# Nanobody variants against a clostridial DUF6922 domain-containing protein

Target, a DUF6922 domain-containing protein from Clostridia: MKLPEDFKILFKNYNFEMLDTEKHKELIIKTVLANGNWEHIEKLFTFYSSNEIKDVFLKDFYGARELPIPTIYLWGSIFLDEKEYWEYRNMRSKMNLVEKWKQTRKIHK

Starting nanobody, numbered sequentially rather than by an antibody scheme: QLQLVESGGGLVQAGGSMRLSCAASRNIRDYAIGWHRQAPGKQRELVAKILVTTTNYADSVKGRFTISRDNTKNTVYLQMNSLKVEDTAVYYCAAREFKGEEVYWGQGTQVTVSS

Predicted complex (target, then binder):
């Protein structure tokens, strides 16, 4: 099946007319979760079930983890169990403190 | 700027059912919505959350509680079945816009489950 034209802006580096909701499911879901506005998000859930979208998210989270941190914060809050989500958020908080500390030392050198 | 008002709480016998409502002051279509609860002397805990059509529940309420929403009424519901004494708490509605970081809280509604 073809994507509606309002999705074209999200796939400017692709041949949009060749995108197929079955063949390119992972690409479409990841791109829309990462870059879509709320209307794109709502339409995504009309093409795929909540479980299909969840499975793509989890495959990325436990694999290459290409999804942006804000996407993981939002969708991880509902797709991950609470313990796993808290562990991720705590790890990110510690990493942010380390990066802030490094920035401070660079400025005050 | 977003106002949330919970209602539907009260006293109920163990094994009974109760439905909570959370009325929002404006459209909440693009909000992540959740119910949290806090028992006396305990930390506030997540009970249920909904984003688009995806739901998530605390293990302690799975199979007994159902979160739903009606975007035309700007209202979120928590249907609570098979209530237990340990479900006694103040229940809070919480909302966060999907691109925002600010969490808006209601003032809470008391649920008391008697044995």
């Amino acid at each position: 099946m073809k994507l509606p034209e309002d999705f074209k802006i999200l796939f400017k580096n692709y041949n949009f007319e060749m995108l197929d909701t079955e063949k390119h499911k992972e690409l479409i879901i990841k791109t829309v979760l990462a870059n879509g506005n709320w209307e794109h998000i709502e339409k995504l859930f009309t093409f795929y079930s909540s479980n299909e979208i969840k499975d793509v998210f989890l495959k990325d989270f436990y694999g290459a983890r290409e999804l942006p941190i804000p996407t993981i914060y939002l969708w991880g809050s509902i797709f991950l169990d609470e313990k796993e989500y808290w562990e991720y958020r705590n790890m990110r908080s510690k990493m942010n403190l380390v990066e802030k500390w490094k920035q401070t030392r660079k400025i005050h050198k | 700027q977003l106002q949330l008002v919970e209602s539907g709480g009260g006293l109920v016998q163990a094994g009974g059912s109760m439905r909570l409502s959370c009325a929002a002051s404006r459209n909440i279509r693009d909000y992540a919505i959740g119910w949290h609860r806090q028992a006396p002397g305990k930390q506030r805990e997540l009970v249920a959350k909904i984003l688009v059509t995806t739901t998530n529940y605390a293990d302690s309420v799975k199979g007994r509680f159902t979160i739903s929403r009606d975007n035309t009424k700007n209202t979120v519901y928590l249907q609570m079945n098979s209530l237990k004494v340990e479900d006694t708490a103040v229940y809070y509605c919480a909302a966060r816009e999907f691109k925002g970081e600010e969490v808006y809280w209601g003032q809470g509604t008391q649920v008391t489950v008697s044995s």

All structures and changes in binding described here come from computation, not measurement.

## Trial 1: R29L and F98Y

The binder's R29, in CDR1, rests against target W38 and forms a salt bridge with target E42. Its F98, in CDR3, contacts target N37, W38 and L74. With R29L and F98Y together, predicted engagement of the target wanes sharply.

The variant cannot be placed reliably on the target. Losing the salt bridge may contribute, but neither mutation is tested alone. The starting nanobody remains the parent sequence, the best design so far and the basis of the next trial.

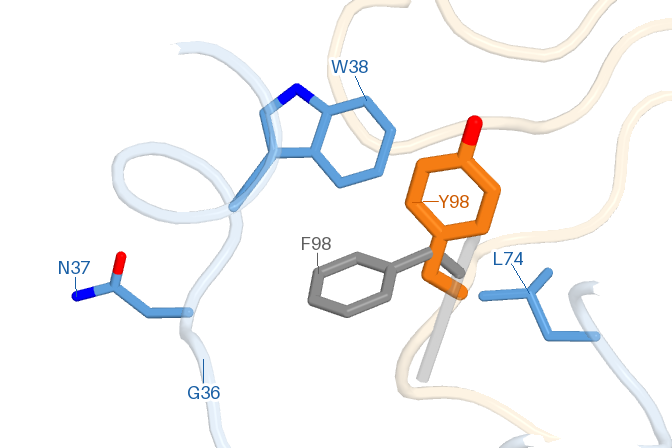
F98Y laid onto the earlier pose near target W38 and L74, with the old side chain gray, the new one orange and target residues blue. Only one of the repeated predictions is pictured each time, with dashes for its possible hydrogen bonds; only those that persist from model to model count as bonds in the text.

## Trial 2: T54A

In CDR2, T54 hydrogen-bonds to target S50 and lies against target I78 and F79. With T54A in place, the binder is predicted to bind far better.

A54 keeps only the F79 contact. The likely explanation is that threonine crowds this largely hydrophobic spot, at a cost its hydrogen bond does not repay. T54A joins the parent sequence.

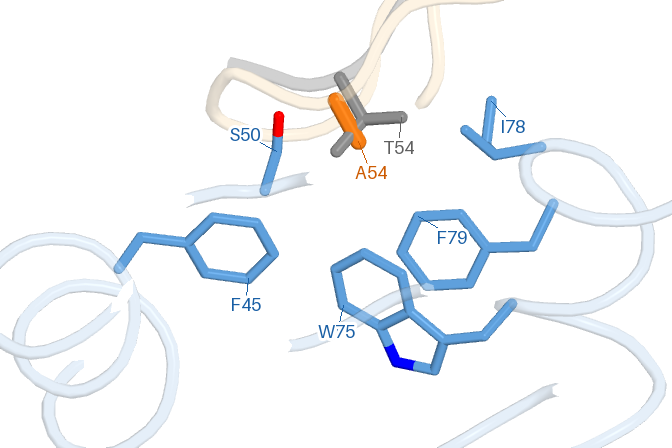
T54A among target F45, S50, I78 and F79.

## Trial 3: R29I and T55N

The binder's R29 pairs with target E42, while T55 in CDR2 only grazes target I78. Together, R29I and T55N hurt predicted binding.

I29 leans on target W38, N55 stays marginal, and binder A54 gains contact with target F45. The added nonpolar contacts may not make up for the lost salt bridge, although T55N could share the blame. Neither mutation is kept.

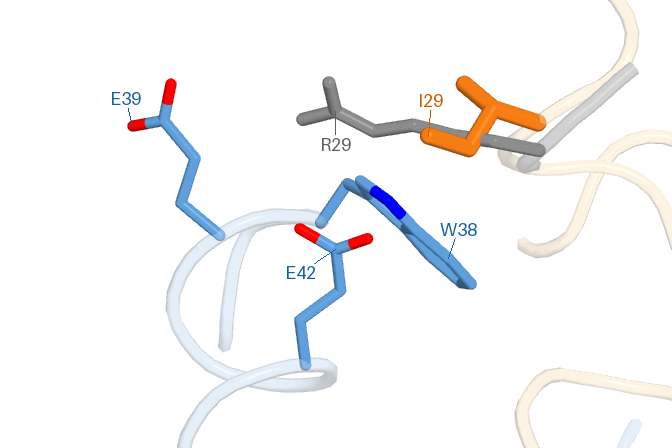
R29I beside target W38, E39 and E42.

## Trial 4: F98L

In the parent sequence, the F98 ring touches target W38, I41 and L74. The modelled interface with F98L is worse than that of the parent sequence.

L98 reaches only L74, which suggests that leucine covers too little of this hydrophobic patch. F98 stays.

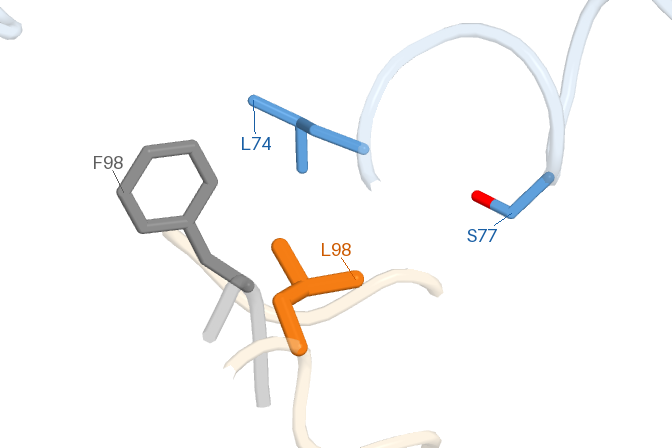
F98L near target L74 and S77, with the old binder laid onto the new pose.

## Trial 5: I50N and F98L

I50 in CDR2 lies just within reach of target I78, and binder F98 covers target W38, I41 and L74. In the prediction, pairing I50N with F98L seems to hurt binding.

N50 remains peripheral, and L98 touches W38 and L74 but misses I41. F98L is already unfavorable alone, so the effect of I50N is unclear. Both are dropped.

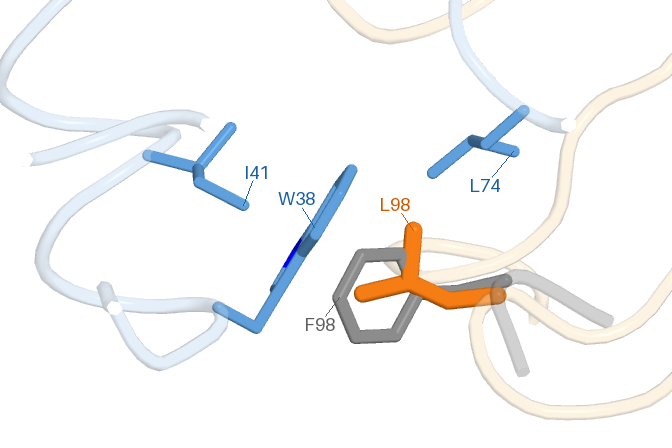
F98L against target W38, I41 and L74.

## Trial 6: D30W

D30 in CDR1 sits against target W38. Predicted engagement by the D30W variant persists essentially unchanged.

W30 touches the same residue and finds no other partner, so its large ring apparently adds little. The parent sequence keeps D30.

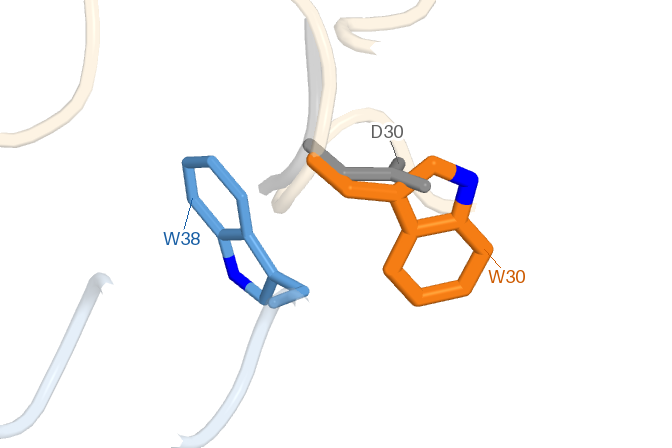
D30W next to target W38.

## Trial 7: K49Y

K49 in CDR2 donates a hydrogen bond to the backbone of target S77 and lies along target I78. With K49Y in place, the binder is expected to bind far worse.

Y49 retains the I78 contact but loses the hydrogen bond, and the binder shifts. The salt bridge from its R29 to target E42 breaks, while one forms from its R44 to target E82. Lysine probably helps hold the binder in register, and it is retained.

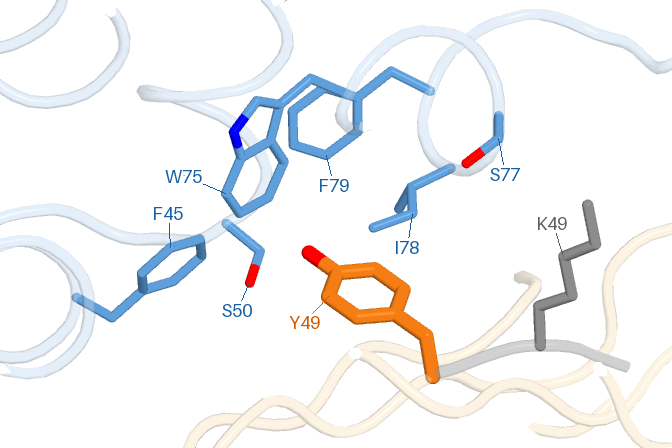
K49Y with target W75, S77, I78 and F79.

## Trial 8: D30S

Consider D30S, which puts a small, neutral side chain where the binder's aspartate meets target W38. It makes no real difference to predicted binding.

S30 preserves that contact, suggesting that the negative charge is dispensable. The mutation is not carried forward.

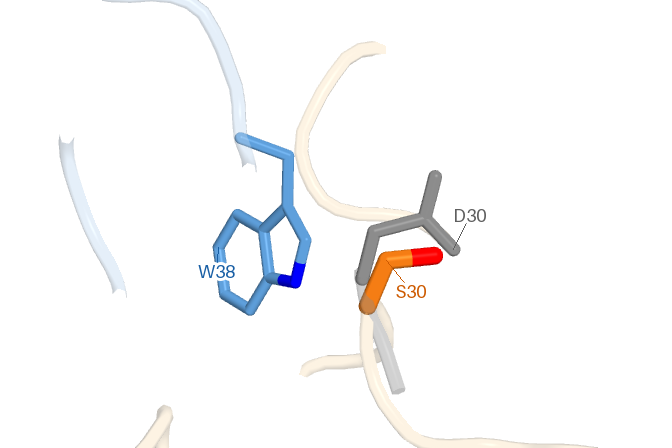
D30S next to target W38.

## Trial 9: A54K

The methyl group of binder A54 rests on target F79. The computed interface with A54K is far worse than that of the parent sequence.

No dependable binding geometry emerges. A long, charged side chain plausibly cannot fit a hydrophobic spot where alanine outperforms even threonine. A54 stays.

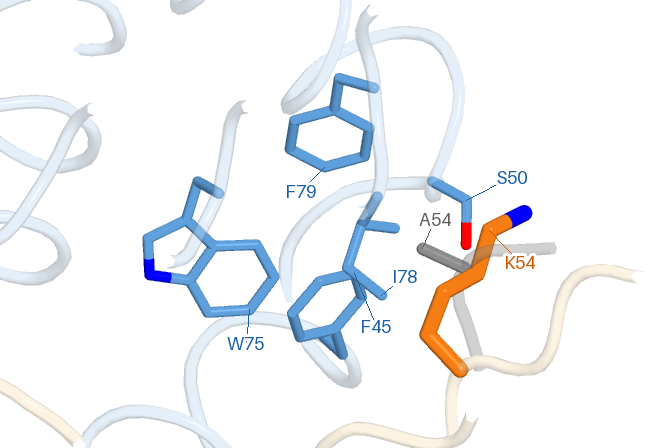
A54K among target F45, S50, I78 and F79.

## Trial 10: T55I

The binder's T55 makes only glancing contact with target I78. T55I seems not to matter for predicted binding.

I55 is just as peripheral. Elsewhere, binder R29 gains contact with target W38, and binder R96 approaches the like-charged target R89. These changes may be minor or may cancel. The parent sequence is unchanged.

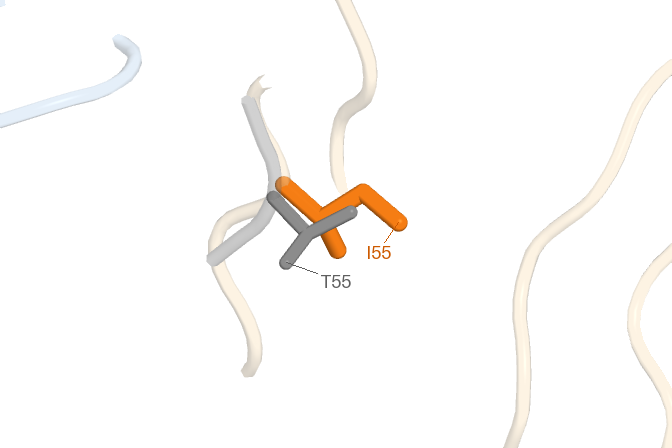
T55I, with no target residue close enough to be drawn.

## Trial 11: R29Q and N56F

The binder's R29 forms its salt bridge with target E42. N56 in CDR2 touches target I78 and hydrogen-bonds to the target backbone at I78 and L80. With R29Q and N56F, modelled engagement falls steeply.

Q29 only brushes target W38, and F56 settles against target F45, W75 and I78. The binder moves, gaining hydrogen bonds from T53 and A54 to target E42 but losing contacts from D30, L46 and L51. Removing two polar anchors probably explains the drop, though their shares cannot be separated. Neither mutation is kept.

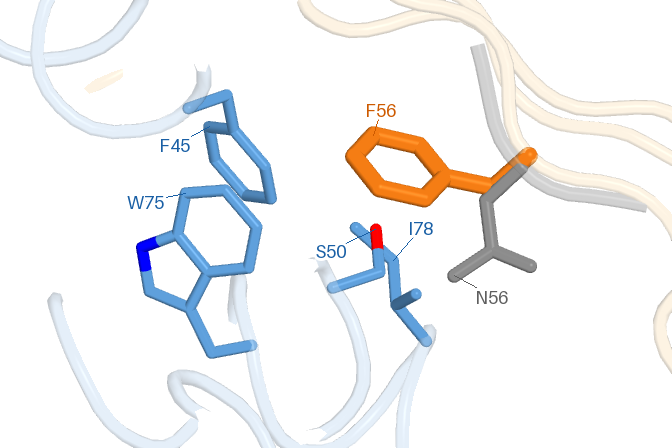
N56F near target F45, W75 and I78, with the old binder laid onto the new pose.

## Trial 12: T55L

The binder's T55 sits at the fringe of target I78. With T55L in place, binding is expected to be about the same.

L55 hardly reaches I78, although binder R96 now touches target L74. As with isoleucine, the added hydrophobic bulk seems too far from the target to help. T55 stays.

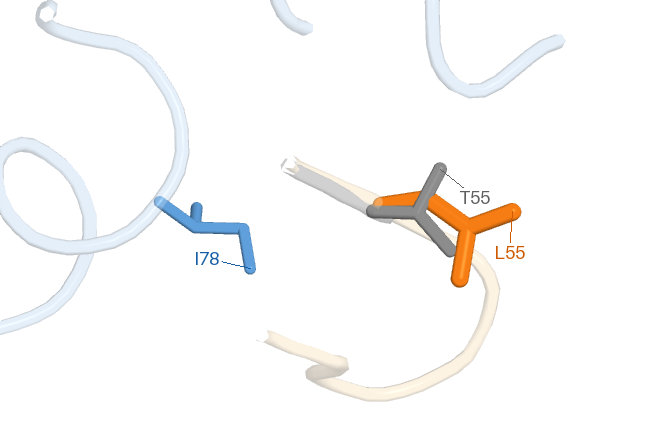
T55L near target I78.

## Trial 13: A32L

A32L enlarges a CDR1 residue that has no consistent contact with the target. It helps predicted binding.

L32 lightly brushes target S77 and I78. Binder A54 gains contact with target I78, while binder F98 loses target I41. Leucine may fill a gap, but such faint contacts do not fully explain the gain. A32L joins the parent sequence.

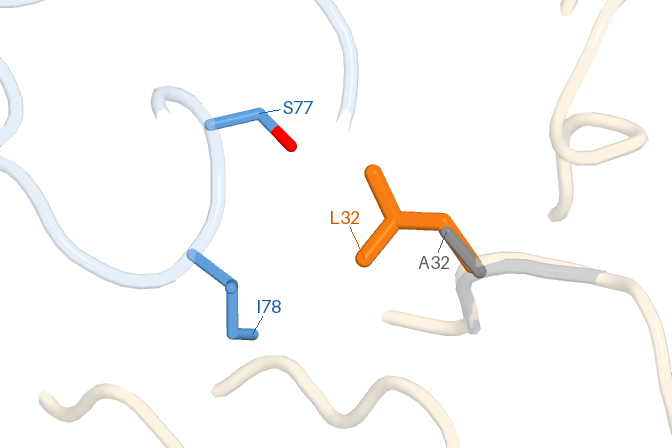
A32L beside target S77 and I78.

## Trial 14: L51P

L51 in CDR2 nestles among target W38, L74, W75 and I78. The predicted interface with L51P is far poorer than that of the parent sequence.

The variant has no trustworthy placement on the target. Proline is shorter and restricts the backbone, so it likely leaves this hydrophobic cluster unfilled and may distort the loop. L51 stays.

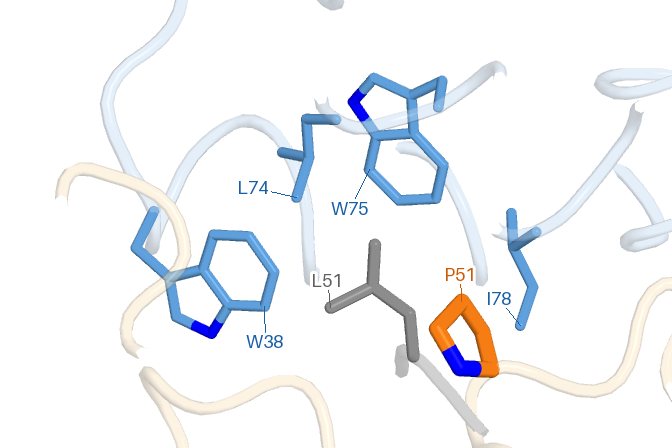
L51P laid onto the earlier pose among target W38, L74, W75 and I78.

## Trial 15: R29H and D30L

In CDR1, R29 pairs with target E42 and D30 touches target W38. Combining R29H with D30L seems to hurt computed binding.

H29 makes a backbone hydrogen bond with W38 and L30 still touches that residue, but the salt bridge is gone. Since position 30 tolerates both tryptophan and serine, R29H is the likelier cause. Both mutations are dropped.

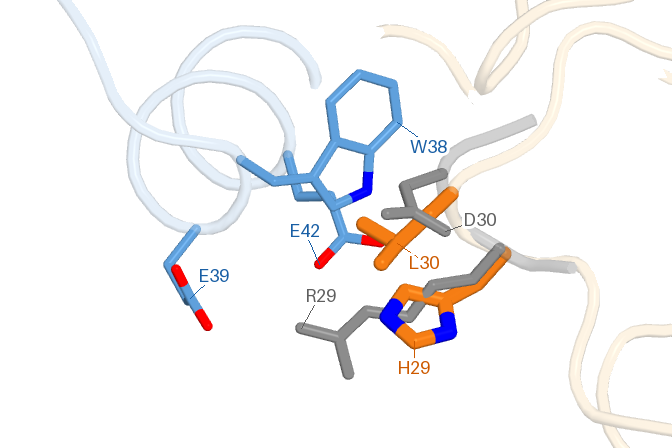
R29H and D30L beside target W38, E39 and E42.

## Trial 16: D30N and F98R

The binder's D30 and F98 both contact target W38, and F98 also meets target L74. Predicted engagement intensifies with D30N and F98R.

N30 and R98 keep the same partners, so the contacts alone do not explain the gain. Arginine could form a cation–π interaction with W38, and the more positive binder may suit a site that includes several glutamates. Neither mutation can be credited alone, and both join the parent sequence.

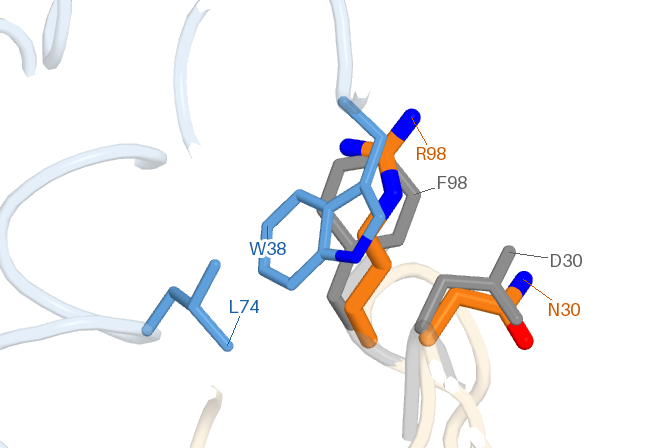
F98R and D30N against target W38 and L74.

## Trial 17: T53D and R98F

T53 in CDR2 skims target F45 and S50, while binder R98 lies on target W38 and L74. With T53D and R98F in place, the binder is predicted to bind worse.

Both positions keep their partners. Binder L32 gains firmer contact with target I78, but A54 loses it, and binder R29 loses a backbone hydrogen bond with target W38. The result fits a preference for arginine at 98, a penalty for charge near F45, or both. Neither mutation is kept.

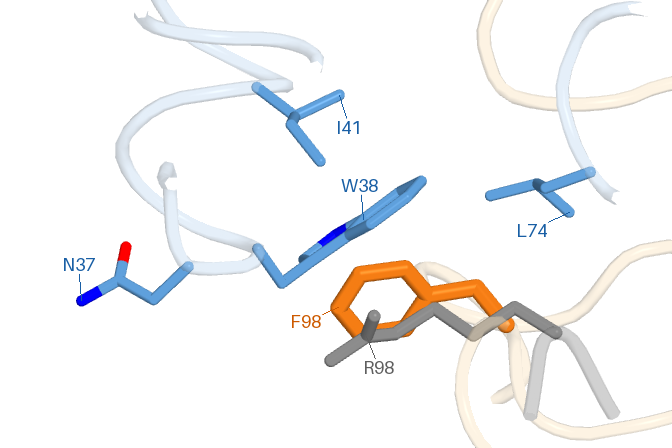
R98F with target N37, W38, I41 and L74.

## Trial 18: L51F

L51F puts an aromatic ring where the binder's leucine meets target W38, L74, W75 and I78. It greatly hurts predicted binding.

F51 touches the same residues, but binder R29 loses its backbone hydrogen bond with target W38. The contacts say little about so large a drop, though the bulkier, flat ring may fit the cluster poorly. L51 stays.

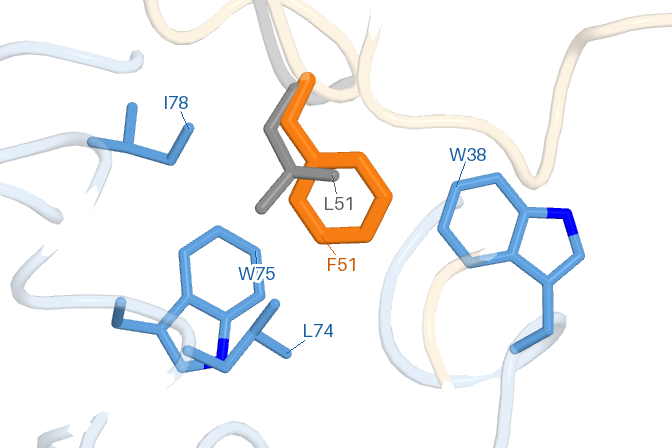
L51F among target W38, L74, W75 and I78.

## The best design and what the target favors

The best design carries D30N, A32L, T54A and F98R: QLQLVESGGGLVQAGGSMRLSCAASRNIRNYLIGWHRQAPGKQRELVAKILVTATNYADSVKGRFTISRDNTKNTVYLQMNSLKVEDTAVYYCAARERKGEEVYWGQGTQVTVSS

It is predicted to bind far better than the starting nanobody, and its interface is modelled with confidence.

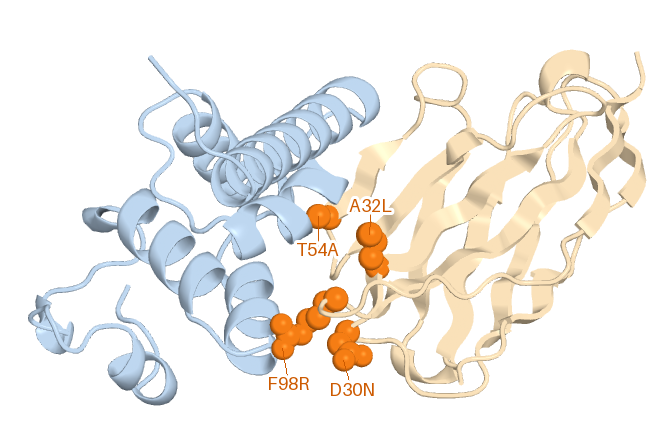
The final complex, with the target pale blue, the binder pale orange and the side chains changed by D30N, A32L, T54A and F98R as orange spheres.

The predictions favor a close fit between CDR2 and the hydrophobic face of the target's helices. Leucine at binder position 51 suits the cluster of target W38, L74, W75 and I78, and a small alanine at 54 suits target I78 and F79. Leucine at binder position 32 helps despite little direct contact. Binder V52 meets target W38 and F45, and framework L46 meets target E82, though neither is varied.

Polar anchors appear to position this core. Binder R29 pairs with target E42, while K49 and N56 hydrogen-bond to the target backbone. Of these, only K49 is tested alone. At binder position 98, over target W38 and L74, phenylalanine beats leucine, and arginine does best when accompanied by N30.

Binder positions 30 and 55 tolerate each single substitution tried. The predictions argue against proline or phenylalanine at 51, threonine or lysine at 54, and trading the polar anchors for hydrophobic bulk.